# Design review of a nanobody against bacterial 5-hydroxyisourate hydrolase

The target was a bacterial 5-hydroxyisourate hydrolase, with this sequence: MISTHVLDVSIGRPAPGMRVTASRVEDTRRSTIAADVTDSEGRVRELVPDMALVGGGVFELTFETGTYFSARGVTHFHPRVTVTIEVADPSQHYHVPVLVSPFGYTTYRGS

The starting binder was a 125-residue nanobody: QVQLVESGGGSVQAGGSLRLSCAASGKTSGIDFYGWFRQAPGKEREGVAALALKNGETYYADSVKGRFTVSLDNAKNTVYLQMNSLKPEDTALYYCAAERLPLGSDPPEKSETYWGQGTQVTVSA

Residues are numbered sequentially along each chain, without an antibody numbering scheme. All structures and binding effects here came from computation, not measurement.

The starting design sat over a short target helix, Asp50 to Ala52, and the neighbouring strands and loops. Binder Phe33 (CDR1), Phe37 (framework), Ala97 and Glu99 (both CDR3) surrounded target Met51. In CDR2, Ala50 and Tyr59 rested on target Val54, and Glu57 formed a salt bridge with target Arg29. Further along CDR3, Leu101, Leu103 and Lys110 lay against the target's Thr32 to Asp36 stretch. Each round made substitutions in the parent, meaning the best binder so far.

Round 1. The form with Tyr59 to Glu, Leu101 to Tyr and Thr113 to Glu was predicted to grip the target far less tightly. No reliable pose emerged, and the parent stayed. Tyr59 had lain on target Arg24 and Val54, Leu101 on target Ile33 and Ala34, and Thr113 had grazed target Pro49 and Met51. Placing charges beside these largely nonpolar surfaces may have been costly.

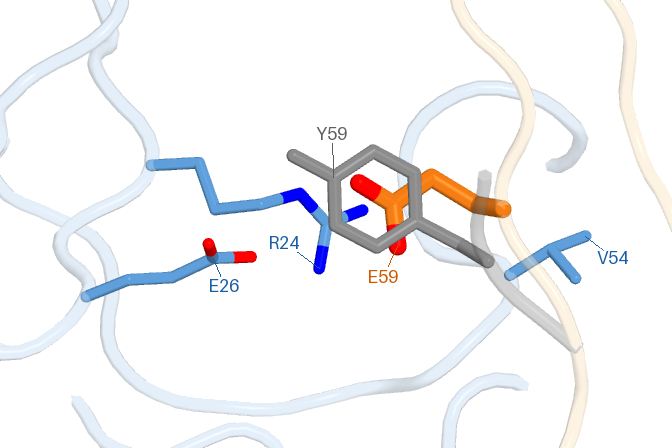
Binder Tyr59 to Glu near target Arg24, Glu26 and Val54, with the old side chain gray, the new one orange and target residues blue. Only one of the repeated predictions is pictured each time, with dashes for its possible hydrogen bonds; the discussion ignores those that don't recur across predictions.

Round 2. In the variant with Pro107 to Val and Ser111 to Leu, both in CDR3, the modelled interaction was strengthened. The pose shifted. Ser111 had only brushed target Ala34 and Ala35, whereas leucine settled against target Glu46 and Pro49. Position 107 made no lasting contact either way, so the new packing was the likelier cause, although it was not isolated. This variant became the parent.

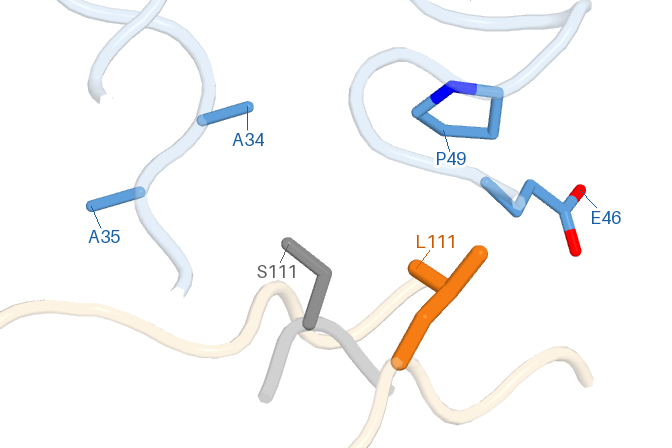
Binder Ser111 to Leu with target Ala34, Ala35, Glu46 and Pro49.

Round 3. Introduced together, Gly35 to His, Glu57 to Asp and Pro102 to Met were a large predicted setback for binding. The variant could not be placed with confidence and was dropped. Gly35 had skimmed target Met51, where histidine perhaps lacked room, and the shorter aspartate may have reached target Arg29 less well. Pro102 had made only glancing contact with target Ala35 and Asp36.

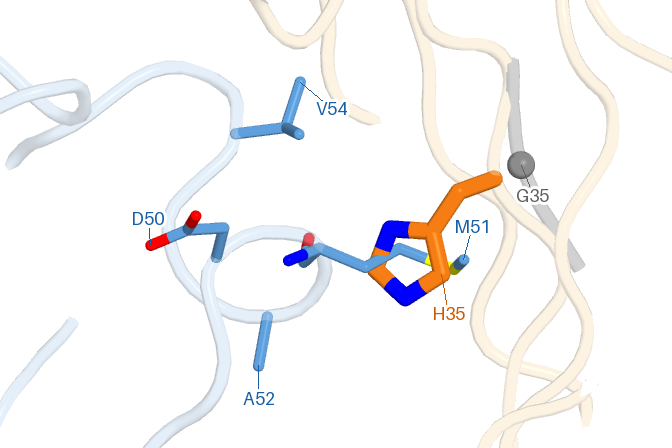
Binder Gly35 to His, overlaid on the parent's pose, near target Asp50, Met51, Ala52 and Val54.

Round 4. The computed effect of Ala50 to Leu and Glu99 to Leu on binding was strongly negative. Ala50 had fitted against target Val54, and Glu99 against target Pro49 and Met51. Leucine suits such neighbours chemically, so shape or crowding was a plausible problem, but there was no dependable pose to confirm it. The parent was retained.

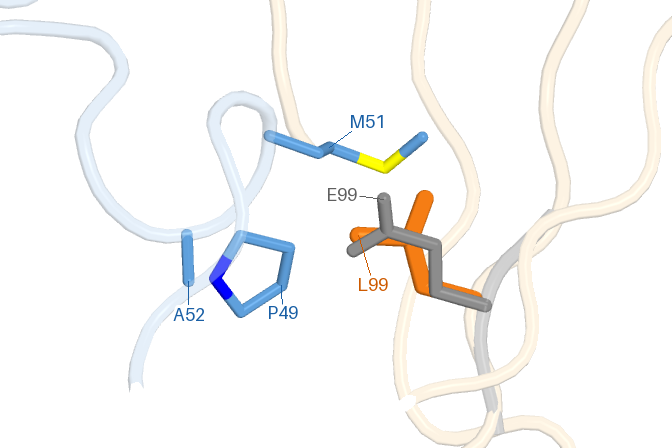
Binder Glu99 to Leu, overlaid on the parent's pose, near target Pro49, Met51 and Ala52.

Round 5. Glu57 to Tyr, Glu99 to Val and Leu111 to Asn were expected to strengthen binding greatly. Tyr57 packed against target Arg29, giving up the salt bridge but removing a negative charge near target Glu26. Val99 offered target Met51 a compact nonpolar partner in place of an acid. Asn111 still touched target Pro49 and added a hydrogen bond to the backbone of target Glu46. Elsewhere, binder Tyr59 gained a hydrogen bond to target Glu26, and binder Ala50 reached Met51. The three substitutions shared the credit and were carried forward.

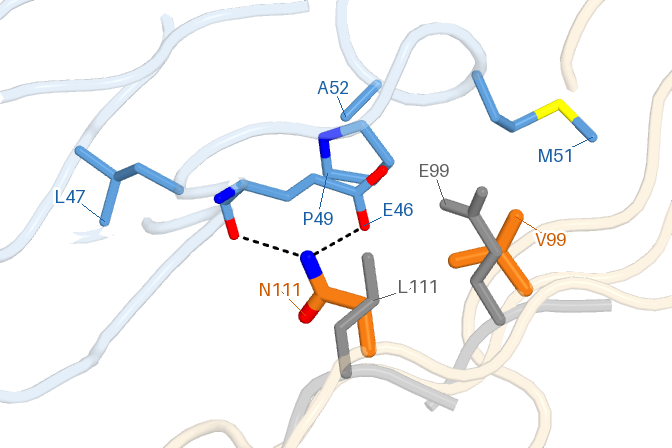
Binder Leu111 to Asn and Glu99 to Val with target Glu46, Pro49 and Met51.

Round 6. With Phe33 to Arg, Arg100 to Lys and Leu101 to Ile, predicted binding weakened sharply. Arg33 kept the phenylalanine's contacts with target Met51 and Ala52, but a charged group probably suited that patch poorly. Ile101 only grazed target Ile33 and Ala34, where leucine had packed against Ile33 and Pro49. Position 100 stayed clear of the target. None was kept.

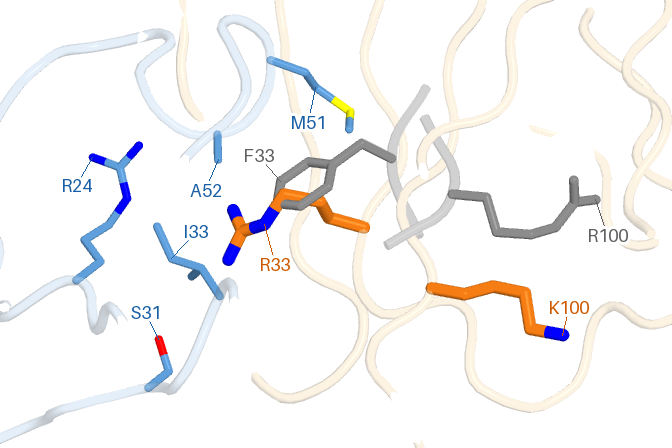
Binder Phe33 to Arg and Arg100 to Lys with target Ile33, Met51 and Ala52.

Round 7. The form with Asp106 to Asn and Asn111 to Glu was modelled as gripping less tightly. Position 106 had no steady contact before or after. Glu111 traded the backbone hydrogen bond for a like charge beside target Glu46, a likely source of repulsion. The bond from binder Tyr59 to target Glu26 also disappeared. The parent stood.

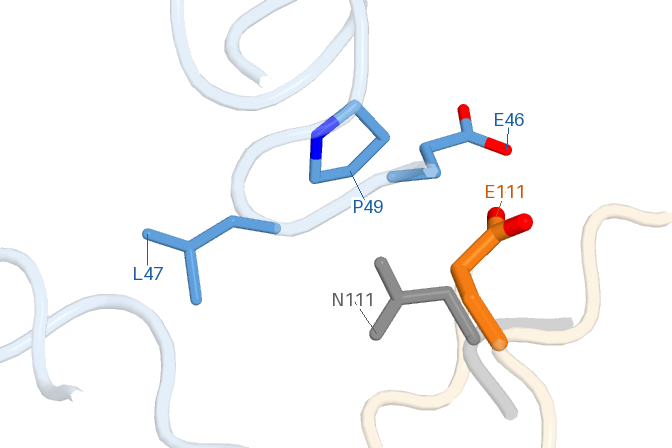
Binder Asn111 to Glu with target Glu46, Leu47 and Pro49.

Round 8. In the variant with Tyr57 to Phe and Tyr59 to Phe, the predicted interaction was weakened. The rings still lay against target Arg29, and Arg24 and Val54, respectively, but Phe59 lost its contact with target Glu26, hydrogen bond included. That pointed to the Tyr59 hydroxyl, although both hydroxyls were removed at once. The tyrosines were retained.

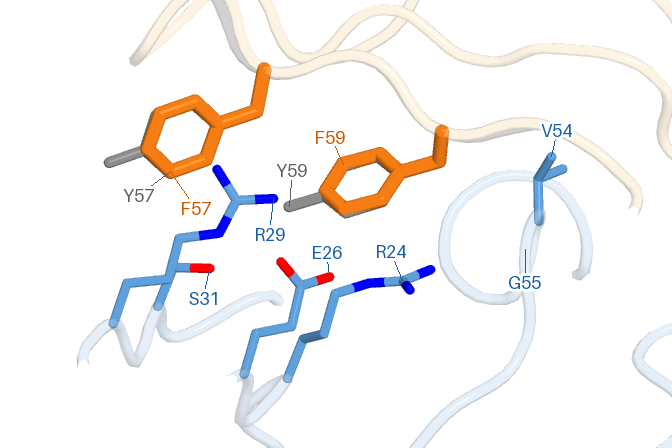
Binder Tyr59 to Phe and Tyr57 to Phe with target Arg24, Glu26, Arg29 and Val54.

Round 9. Introduced into the parent, Tyr34 to Ser, Gly35 to Ile and Leu103 to Pro were a severe setback for computed binding. No convincing pose was found, and the variant was set aside. Leu103 had covered target Thr32 through Ala35, and proline may have lost that reach or bent the loop. Binder Tyr34 and Gly35 had lightly touched target Met51, and bulk at 35 was again suspect.

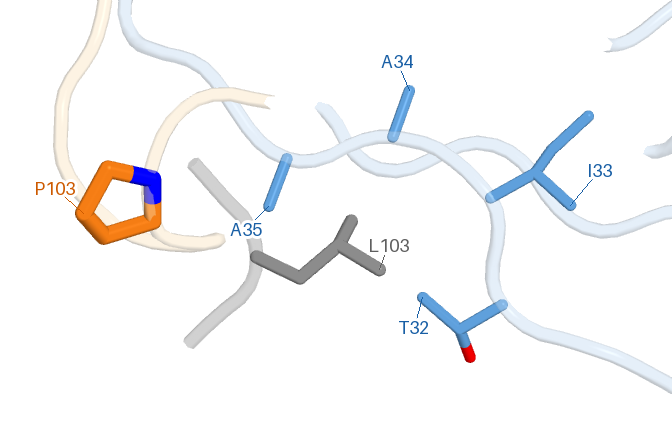
Binder Leu103 to Pro, overlaid on the parent's pose, beside target Thr32 through Ala35.

Round 10. The predicted effect of Tyr59 to Gln and Asn111 to Tyr was strongly negative. The pose was unresolved, and the parent remained. Glutamine can form hydrogen bonds but lacks the ring that had lain across target Arg24, Glu26 and Val54. Tyrosine was probably too long to reproduce the asparagine's bond to the target Glu46 backbone.

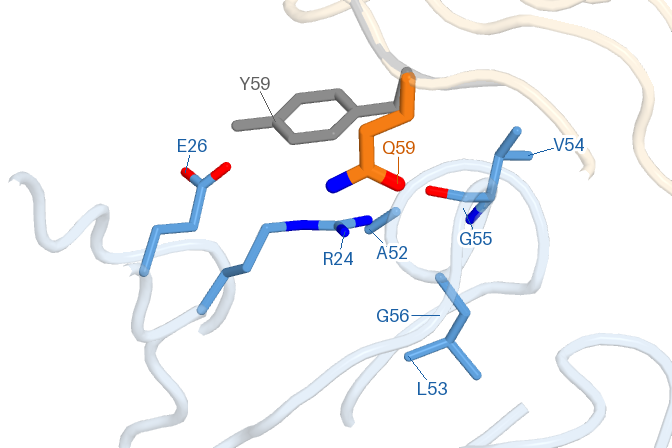
Binder Tyr59 to Gln, overlaid on the parent's pose, near target Arg24, Glu26 and Val54.

Round 11. Phe33 to Ser, Tyr59 to Leu and Asn111 to Leu were expected to weaken binding greatly. The variant had no trustworthy pose and was discarded. Serine removed the ring covering target Met51 and Ala52, and neither leucine side chain could hydrogen-bond to target Glu26 or Glu46. Leu111 had served in an earlier parent, so it seemed unlikely to explain the whole loss.

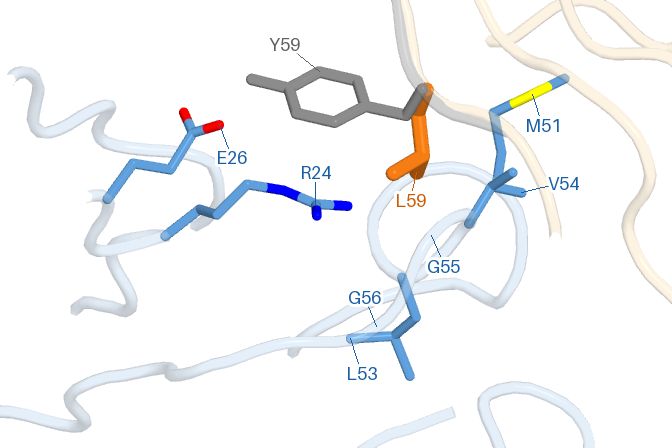
Binder Tyr59 to Leu, overlaid on the parent's pose, near target Arg24, Glu26 and Val54.

Round 12. With Tyr34 to Leu, Val99 to Trp and Leu103 to Ala, modelled binding fell steeply. Trp99 packed against target Met51 and Ala52 and hydrogen-bonded to the backbone of target Ile33. However, binder Phe33 and Ala50 both lost Met51, suggesting that the large ring had displaced them. Binder Leu34 and Ala103 made no sustained contact, the latter giving up leucine's hold on target Thr32 through Ala35. The parent was unchanged.

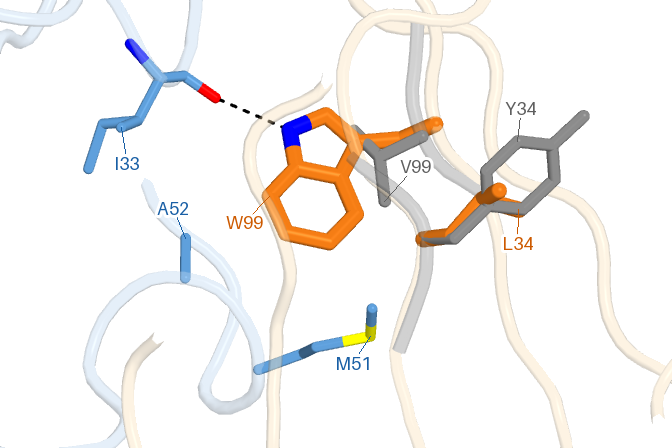
Binder Val99 to Trp and Tyr34 to Leu, with the parent overlaid on the new pose, near target Ile33, Met51 and Ala52.

Round 13. The form with Tyr57 to Pro, Leu101 to Tyr and Pro108 to Tyr was predicted to grip far less tightly. It lacked a credible pose and went no further. Proline removed the ring beside target Arg29 and may have distorted CDR2. Tyr101 was perhaps too large for the leucine's place by target Ile33 and Pro49. Pro108 had not engaged the target.

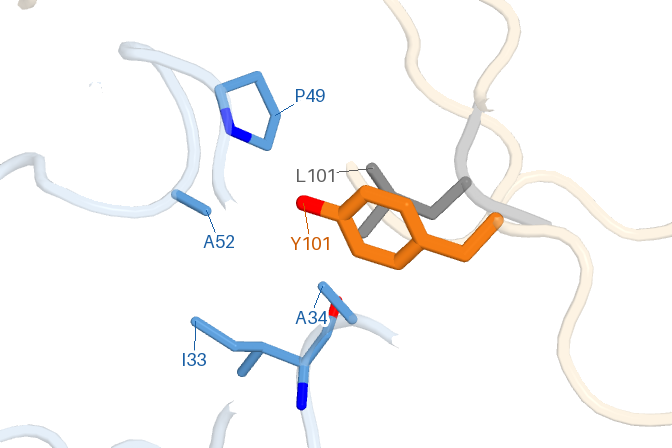
Binder Leu101 to Tyr with target Ile33, Ala34, Pro49 and Ala52.

Round 14. In the variant with Thr58 to Gln and Leu101 to Ile, the computed interaction was strengthened. Gln58 brushed target Arg29, while position 101 kept target Pro49 and exchanged Ile33 for Ala34. CDR3 appeared to resettle: Val99 reached target Pro49, Pro108 met target Asp39, and the Glu109 backbone hydrogen-bonded to target Asp36, although Leu103 left target Ile33 and Asn111 left Pro49. Ile101 had also appeared in round 6, so its value may have depended on the accompanying substitutions. This variant became the parent.

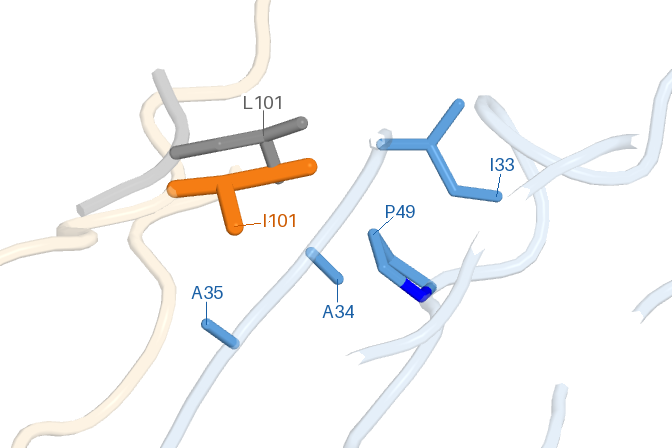
Binder Leu101 to Ile with target Ile33, Ala34, Ala35 and Pro49.

Round 15. Introduced together, Tyr59 to Ile, Pro108 to Trp and Asn111 to Asp were a major setback for predicted binding. The placement was uncertain, and none was adopted. Isoleucine could not bond to target Glu26, and tryptophan may have crowded the proline's seat on target Val37 and Asp39. Asn111 had bonded to both the backbone and side chain of target Glu46, which aspartate would be expected to repel.

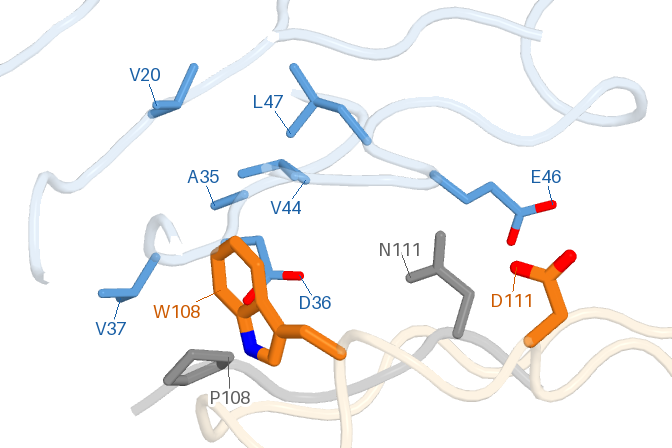
Binder Pro108 to Trp and Asn111 to Asp, overlaid on the parent's pose, near target Asp36, Val37 and Glu46.

Round 16. The modelled effect of Ile101 to Val and Asn111 to Phe was strongly negative. Valine shortened the side chain resting on target Ala34 and Pro49, and phenylalanine could not supply the hydrogen bonds to target Glu46. Without a reliable pose, their contributions remained unclear. The parent was kept.

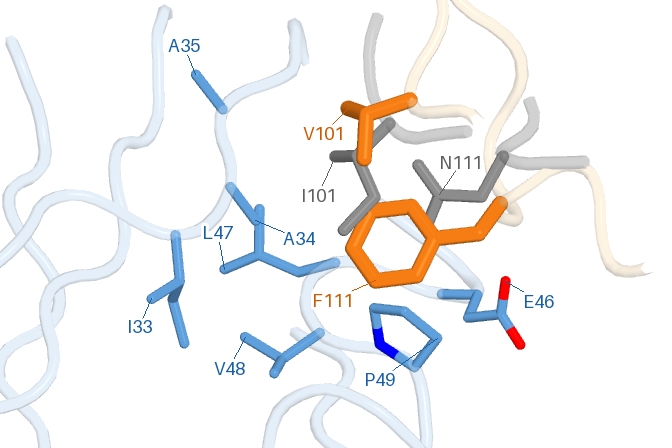
Binder Asn111 to Phe and Ile101 to Val, overlaid on the parent's pose, near target Ala34, Glu46 and Pro49.

The best design came from round 14. It carried Tyr57, Gln58, Val99, Ile101, Val107 and Asn111, had a confidently modelled interface, and was predicted to bind far better than the start. Its sequence was: QVQLVESGGGSVQAGGSLRLSCAASGKTSGIDFYGWFRQAPGKEREGVAALALKNGYQYYADSVKGRFTVSLDNAKNTVYLQMNSLKPEDTALYYCAAVRIPLGSDVPEKNETYWGQGTQVTVSA

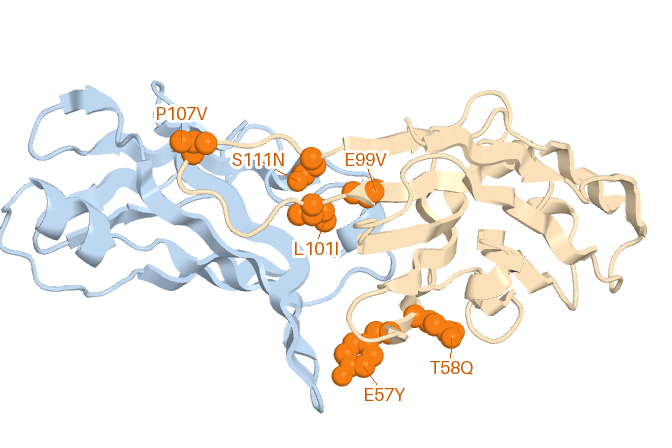
The final complex, with the target pale blue, the binder pale orange and side chains that differ from the start as orange spheres.

For this target, the predictions favored a snug nonpolar surround for Met51, supplied by binder Phe33, Phe37, Ala50 and Val99. Medium aliphatic side chains at binder positions 101 and 103 covered target Ala34, Ala35 and Pro49, with binder Pro108 and the Glu109 backbone extending the contact along the strand. At the polar edges, the predictions favored binder Tyr57 against target Arg29, Tyr59 spanning target Arg24 and Val54 while bonding to Glu26, and the neutral amide of Asn111 bonding to target Glu46.

The predictions disfavored replacing binder Tyr59 or Phe33, putting an acid or an aromatic ring at 111, adding bulk at 35, 50 or 108, placing large rings at 99 or 101, and trimming Leu103. Every round combined substitutions, so these preferences remain inferences about the individual positions.